# Mutating an antibody Fv against a RelE/ParE family toxin

The target is a type II toxin-antitoxin system RelE/ParE family toxin from Flavobacteriaceae: MSFLMKFSNESKLDLIEANTYYLAVSQELSAKFKLDVSETIDRITMNPEHFLKRYRHIKIVFTKVFPFGVHYLVEGDTVFIQRIMHQKRLYQ

The starting Fv, numbered sequentially along each chain (H: heavy, L: light; target residues take no prefix), is: VH: QVQLVQSGAEVKKPGASVKVSCKASGYLSDDAAINWMRQAPGQGLEWMGWINIGTGLTKYADKFQGRVTFTLDTSISTAYMELSRLRSDDTAVYYCAREKVLMFAFDYWGQGTLVTVSS VL: DVVMTQSPLSLPVTLGQPASISCRSSQSFSDRDSKLAIHWYLQKPGQSPQLLIYKLSKRASGVPDRFSGSGSGTDFTLKISRVEAEDVGVYYCMQTLYSPYTFGQGTKLEIK

Backbone model:
Amino acid sequence: MSFLMKFSNESKLDLIEANTYYLAVSQELSAKFKLDVSETIDRITMNPEHFLKRYRHIKIVFTKVFPFGVHYLVEGDTVFIQRIMHQKRLYQ
Amino acid sequence: QVQLVQSGAEVKKPGASVKVSCKASGYLSDDAAINWMRQAPGQGLEWMGWINIGTGLTKYADKFQGRVTFTLDTSISTAYMELSRLRSDDTAVYYCAREKVLMFAFDYWGQGTLVTVSS
Amino acid sequence: DVVMTQSPLSLPVTLGQPASISCRSSQSFSDRDSKLAIHWYLQKPGQSPQLLIYKLSKRASGVPDRFSGSGSGTDFTLKISRVEAEDVGVYYCMQTLYSPYTFGQGTKLEIK
Repeated sequence: MSFLMKFSNESKLDLIEANTYYLAVSQELSAKFKLDVSETIDRITMNPEHFLKRYRHIKIVFTKVFPFGVHYLVEGDTVFIQRIMHQKRLYQ
Repeated sequence: QVQLVQSGAEVKKPGASVKVSCKASGYLSDDAAINWMRQAPGQGLEWMGWINIGTGLTKYADKFQGRVTFTLDTSISTAYMELSRLRSDDTAVYYCAREKVLMFAFDYWGQGTLVTVSS
Repeated sequence: DVVMTQSPLSLPVTLGQPASISCRSSQSFSDRDSKLAIHWYLQKPGQSPQLLIYKLSKRASGVPDRFSGSGSGTDFTLKISRVEAEDVGVYYCMQTLYSPYTFGQGTKLEIK
């Protein structure tokens, strides 16, 4: 069971900002960061958890290597990625 | 649903420049990138670089750094690749392709543009 | 640059039989996620390349389930369980972890 996926405008900007930081270090680090995010989203779209309220419940799944939370909600057959936030920003 | 339509074939002399256009039909997300590749006759594929649609940031393969420029005109959903100081070994079919965010691969390709460089 | 070496370069196959194409990299993709930067394309005669497999093993939209990708480290494989006439063309592996992105030299699949 694989859900469709869409990014919010905010999550696109979050991804660009984080990737720009890692790209300034190296292309390889940037690629590894993006792969970590991509793998996290794949896990979400394969099993977004059926008990979620579709329009009101945001879930957070953390990337495995990098310190980011992927915030999402589910509507119909689609996972909507809301934010991709550094863990420190989660407490602000 | 996305199609990439490239400009027509070009014949150029050594030392000239060529500008290939790549127009997207349908919606392109701001987080996508357009990658450029070329393929010399009878040869394999060579990556030239990318341009990110949302930021305008570019990455050029070192081999082409200083000779290639990628640009966007977002008002008409068109990306451009300009290659300068052409040589006969630049004769190739040039492709644009979309890289969807976090896909790392090119899911839609233009039809290709033959650029012939001859004296 | 990371060199992607394909074998065989020419692959004559009997219709209906399986086919296997190898892609070997000059750099290791040993991280669990690094191997997801390996992708496969098919260029049918006279056409633009088309995506077959991305992120190691995911089939692109419209690609039949007879195509599969696998591998790790330096060794990657594209398998076709039953070759059909429409599978004729040149197959390329590609890596997108290291800059520049690099393709294998191609494997020409033909029906014998």

Every structure described here, and every gain, loss or tie, is a computational estimate rather than a measurement.

1. The first mutant, H:F104→R/L:Y98→N, is far less likely to bind than the starting design, by the model. In that parent, H:F104 of CDR-H3 lies against the target's helical residues K34, L35 and S38, while L:Y98 of CDR-L3 rests on E28. The mutant cannot be placed reliably on the target, so it has no contacts to compare. Putting a positive charge beside K34 and the hydrophobic L35 is a plausible cause, but the effects of the two mutations cannot be separated.

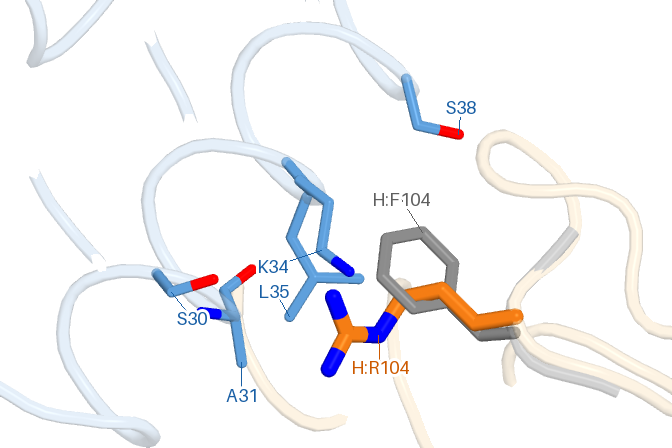
H:F104→R, overlaid on the parent's pose, with the old side chain in gray, the new one in orange and target residues S30, A31, K34, L35 and S38 in blue. Throughout, dashed lines are the polar contacts of just the one model drawn; the text counts only contacts that most of the models share.

2. H:L102→V, in CDR-H3, is predicted to diminish binding sharply. The parent's leucine nestles among F7, L15, K34 and S38, and its backbone forms a hydrogen bond to S38. With valine, the model finds no dependable binding position. Valine is shorter and branches closer to the backbone, but the contacts do not establish that either property causes the loss. The starting design remains the parent.

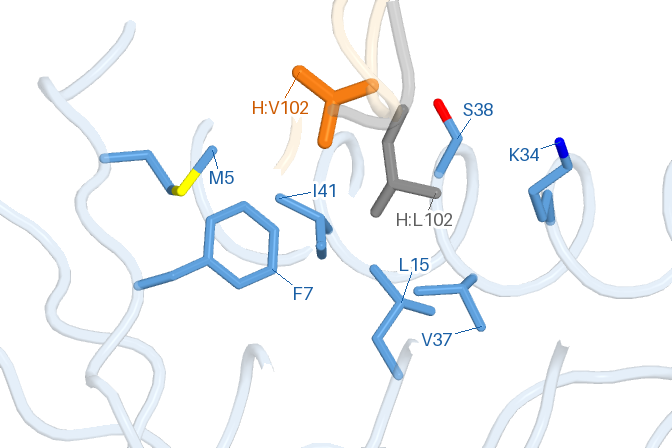
H:L102→V among target residues M5, F7, L15, K34, V37, S38 and I41.

3. With H:V101→L, one position earlier in the loop, predicted affinity is higher. The valine only grazes F7 and L15, whereas leucine settles against both. Its extra carbon probably supplies the reach needed to cover this hydrophobic patch, where a target strand meets a helix, and shield it from water. This mutant becomes the parent.

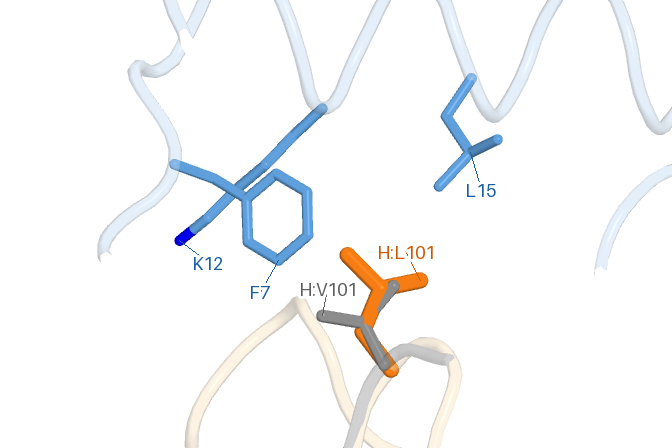
H:V101→L beside target residues F7, K12 and L15.

4. H:T55→V, in CDR-H2, is predicted to be neutral. In the current parent the threonine makes only glancing contact with I16, and valine does the same. Replacing a hydroxyl with a methyl makes the side chain more hydrophobic without lengthening it, which seems to matter little at this distance from the target. The threonine stays.

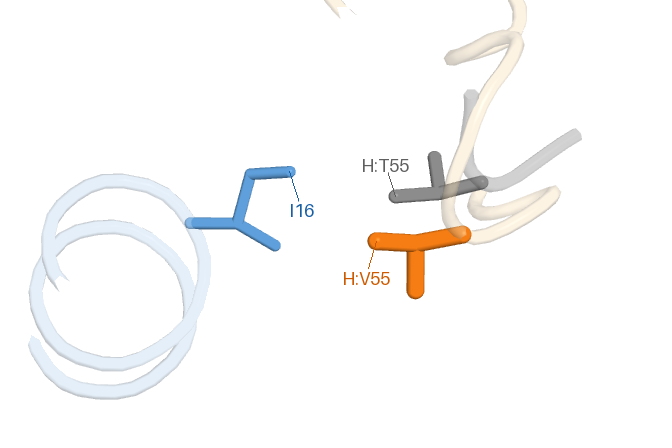
H:T55→V next to target residue I16.

5. The double mutant H:D30→I/L:D33→L is superior by the score. In CDR-H1, H:D30 gives up a salt bridge to K12, and the isoleucine lies along K12, L13 and I16. In CDR-L1, L:D33 sits uncomfortably near the like charges of D36 and E39, while its replacement fits against K32, L35, D36 and V65. Elsewhere, H:W50 picks up L23, H:L102 picks up V37, and H:L101 trades F7 for K34. Less charge repulsion and more buried nonpolar surface could both contribute, though this mutant alone cannot divide the credit. Both mutations are carried forward.

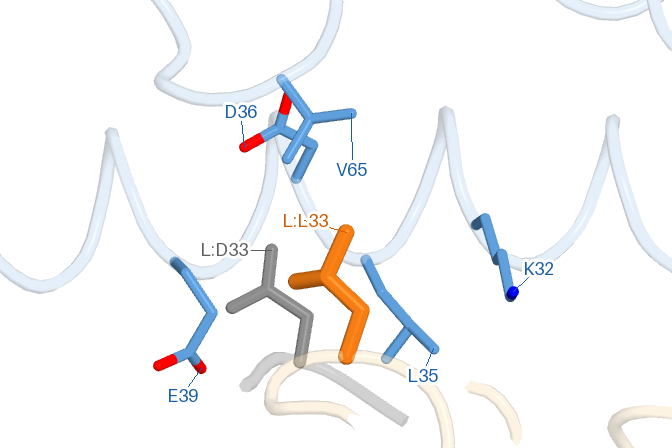
L:D33→L with target residues K32, L35, D36, E39 and V65.

6. Predicted affinity is essentially unchanged by L:K58→H, in CDR-L2. The lysine's salt bridge to D42 becomes a hydrogen bond from histidine to the same residue. One polar contact apparently stands in for the other, suggesting that a full positive charge is not essential here. The parent keeps its lysine.

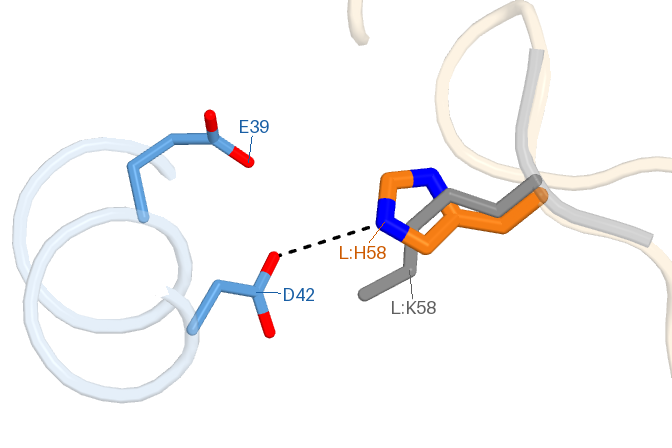
L:K58→H near target residues E39 and D42.

7. H:L102→Y is about level with the parent by the score. Leucine touches F7, L15, K34, V37 and S38, while tyrosine leans on M5 and F7 and makes a backbone hydrogen bond to S38. Meanwhile, H:F104 exchanges S38 for A31, and L:K55 comes to rest against E39. The new contacts may offset the lost ones, so the site appears to accommodate a ring without rewarding it. The mutation is not retained.

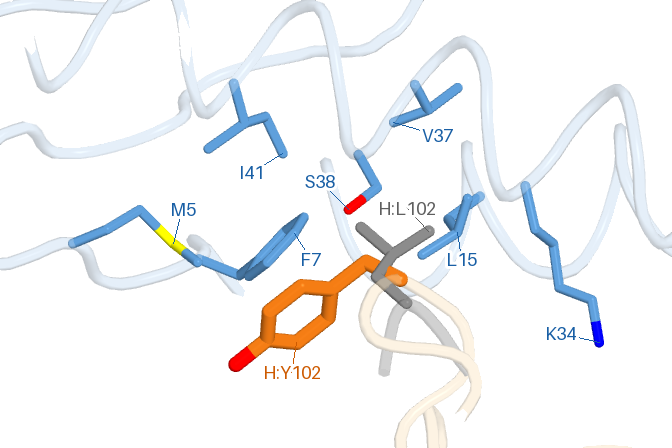
H:L102→Y surrounded by target residues M5, F7, L15, K34, V37, S38 and I41.

8. L:Y98→F leaves the Fv about as likely to bind as before, by the model. Both rings sit against E28, so the tyrosine's hydroxyl seems to add little, even next to a carboxylate that could accept a hydrogen bond. The parent is unchanged.

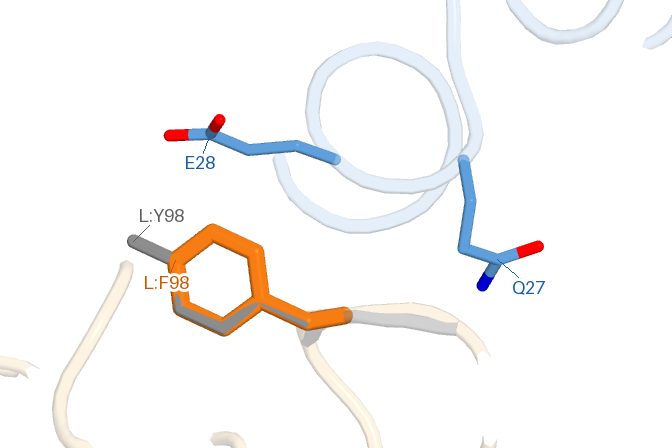
L:Y98→F alongside target residues Q27 and E28.

9. The CDR-L1 mutation L:L36→R is predicted to have little net effect. Leucine makes solid contact with L35 and E39, which arginine merely brushes. The surrounding charges change partners: L:R32 gains a salt bridge to E39, while L:K55 loses its bridges to E39 and D42. H:F104 also shifts from S38 to A31. Another positive charge near this acidic patch seems to reshuffle the pairings without improving them, and the leucine stays.

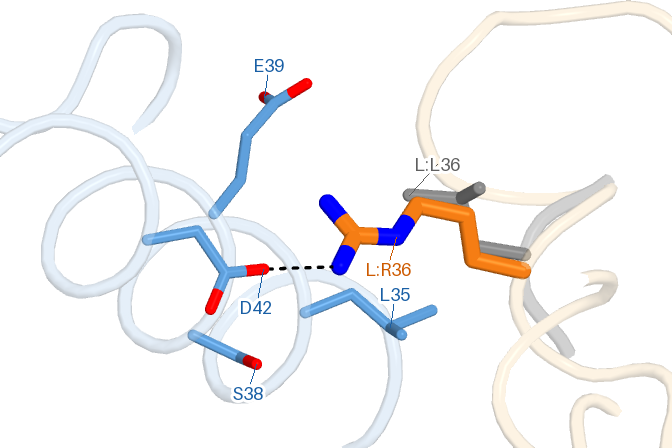
L:L36→R with target residues L35, S38, E39 and D42.

10. L:L33→E is predicted to be deleterious. Of the leucine's contacts with K32, L35, D36 and V65, glutamate keeps only the packing against L35, and it brings a negative charge close to D36. This single mutation isolates a position that changed as part of a pair in mutant 5, and it supports the inference that a nonpolar side chain suits this spot better than an acid. Leucine is retained.

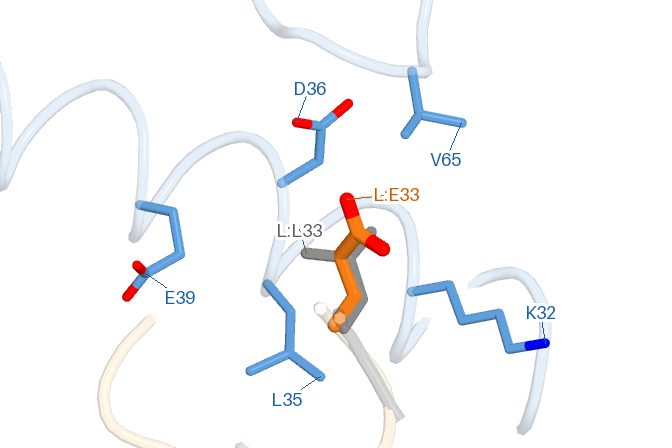
L:L33→E amid target residues K32, L35, D36, E39 and V65.

11. For L:K58→Y/L:Y98→R, predicted affinity is about the same as the parent's. At L:58, the salt bridge to D42 gives way to a tyrosine that lies against D42 and hydrogen-bonds to it. At L:98, arginine maintains the contact with E28 and adds a salt bridge. The two effects could cancel, although mutants 6 and 8 suggest that both positions are simply tolerant. Neither mutation is kept.

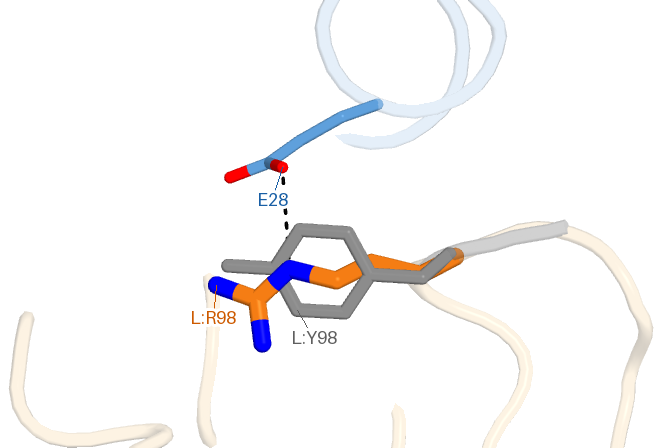
L:Y98→R beside target residue E28.

12. H:F104→L is predicted to boost binding. Phenylalanine covers K34, L35 and S38; leucine holds on to K34 and L35 but meets A31 in place of S38. In addition, L:R32 gains contact with K64, and H:L101 loses contact with K34. The smaller, branched side chain may fit this face of the helix better than a flat ring does. Reaching A31 is unlikely to be the whole explanation, since phenylalanine makes the same shift in mutants 7 and 9 with no net benefit. This mutant is the new parent.

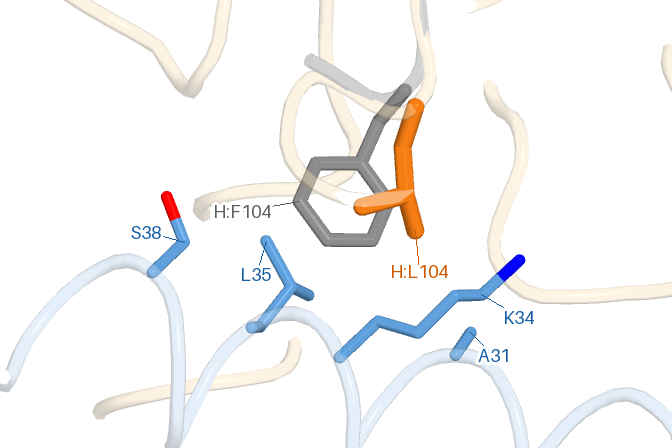
H:F104→L against target residues A31, K34, L35 and S38.

13. By the score, L:S99→G in CDR-L3 is neither superior nor inferior. The serine rests on Q27, which glycine hardly reaches, and the nearby L:Y101 loses its hydrogen bond to Q27 as well. Since weakening both interactions has so little effect, Q27 is probably a minor part of the interface. The serine remains.

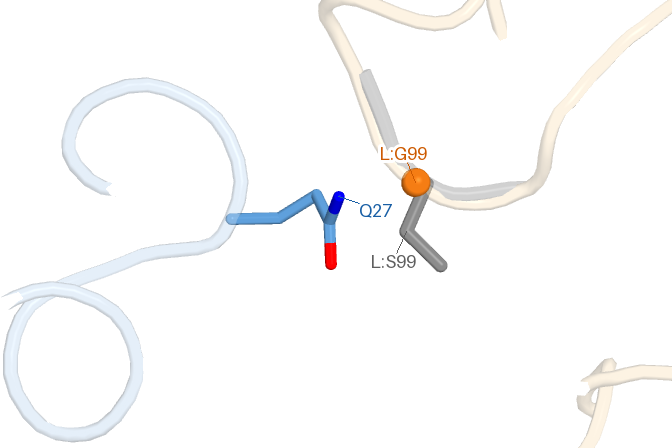
L:S99→G next to target residue Q27.

14. H:I30→D/H:E99→N lowers predicted affinity. The isoleucine's contacts with K12, L13 and I16 dwindle to a faint touch on K12, and the aspartate does not recover its earlier salt bridge. In CDR-H3, H:E99 only skims K34, and asparagine has no consistent partner on the target. H:D31 also loses K12, L:R32 loses K64, and H:L102 swaps its backbone hydrogen bond to S38 for simple packing. Losing the hydrophobic contact at H:30 is a reasonable explanation that agrees with mutant 5, but H:E99→N could also contribute by disturbing its loop. The parent stands.

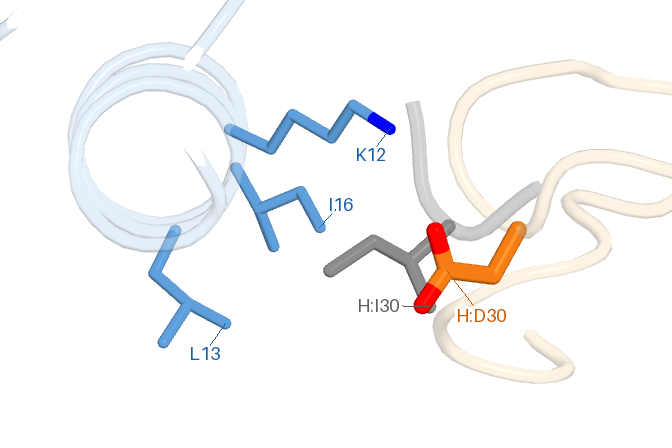
H:I30→D with target residues K12, L13 and I16.

15. H:N52→I, in CDR-H2, makes no appreciable difference to predicted binding. Asparagine and isoleucine alike are at the very edge of contact with N19 and L23. As at H:55, extra hydrophobicity seems to offer nothing when the side chain gets no closer to the target. The mutation is dropped.

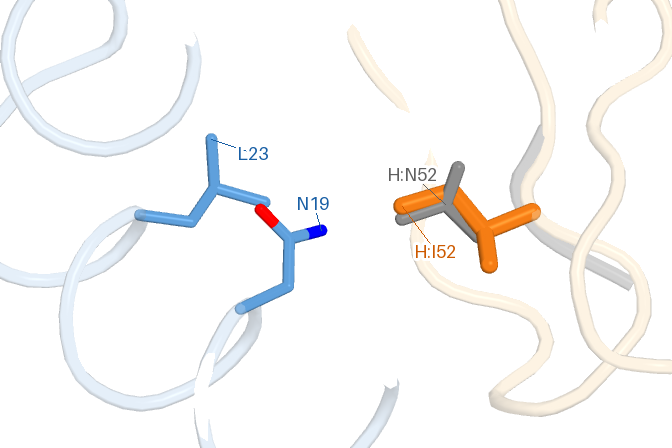
H:N52→I near target residues N19 and L23.

16. H:L102→T is predicted to be neutral. Threonine preserves the contact with L15 and the backbone hydrogen bond to S38, but gives up F7, K34 and V37. H:L101 regains K34, and L:R32 loses K64. Threonine has nearly the shape of valine, so size and branching alone cannot explain the large loss in mutant 2. The parent has changed since then, and its other contacts may make this position more forgiving, but that is untested. The leucine is kept.

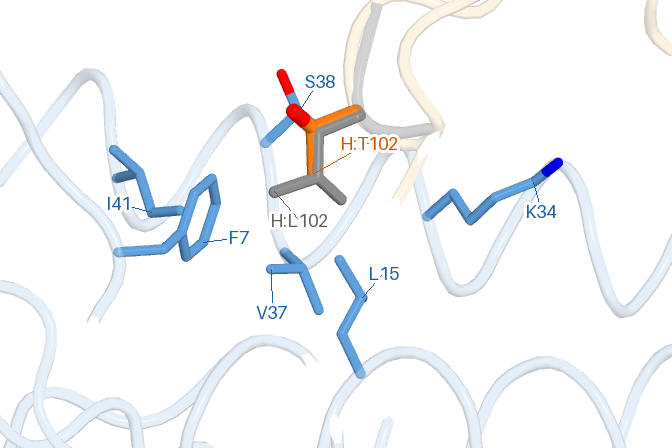
H:L102→T among target residues F7, L15, K34, V37, S38 and I41.

The best design overall is mutant 12, which carries H:D30→I/H:V101→L/H:F104→L/L:D33→L. It is far superior to the starting design by the score, and its interface is modelled with confidence.

Its sequence is: VH: QVQLVQSGAEVKKPGASVKVSCKASGYLSIDAAINWMRQAPGQGLEWMGWINIGTGLTKYADKFQGRVTFTLDTSISTAYMELSRLRSDDTAVYYCAREKLLMLAFDYWGQGTLVTVSS VL: DVVMTQSPLSLPVTLGQPASISCRSSQSFSDRLSKLAIHWYLQKPGQSPQLLIYKLSKRASGVPDRFSGSGSGTDFTLKISRVEAEDVGVYYCMQTLYSPYTFGQGTKLEIK

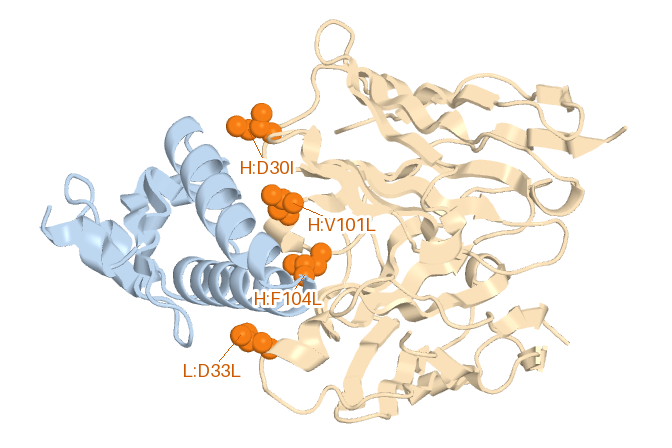
The whole final complex, with the target in pale blue, the Fv in pale orange and the side chains that differ from the start as orange spheres.

Against this target, the predictions favor aliphatic side chains that reach the exposed nonpolar parts of its helices. CDR-H3 supplies the core: H:L101 meets L15, H:L102 sits among F7, L15, K34 and V37 with a backbone hydrogen bond to S38, and H:L104 covers A31, K34 and L35. Leucine is preferred to valine at H:101 and to phenylalanine at H:104, while H:102 also accepts tyrosine or threonine in the later parents. Flanking this core, the favored design has isoleucine at H:30, against K12, L13 and I16, and leucine at L:33, against K32, L35, D36 and V65.

The light chain adds complementary charges, pairing L:D31 with K32, L:R32 with D36, L:K55 with E39 and D42, and L:K58 with D42. The substitutions tried at L:36, L:58, L:99, H:52 and H:55 make little predicted difference, as do phenylalanine and arginine at L:98.

The predictions argue against an acid at L:33, next to D36, and against valine at H:102, at least in the starting design. Arginine at H:104 and aspartate at H:30 also look unfavorable, with the caveat that each was introduced alongside an asparagine, at L:98 and H:99 respectively, that may share the blame.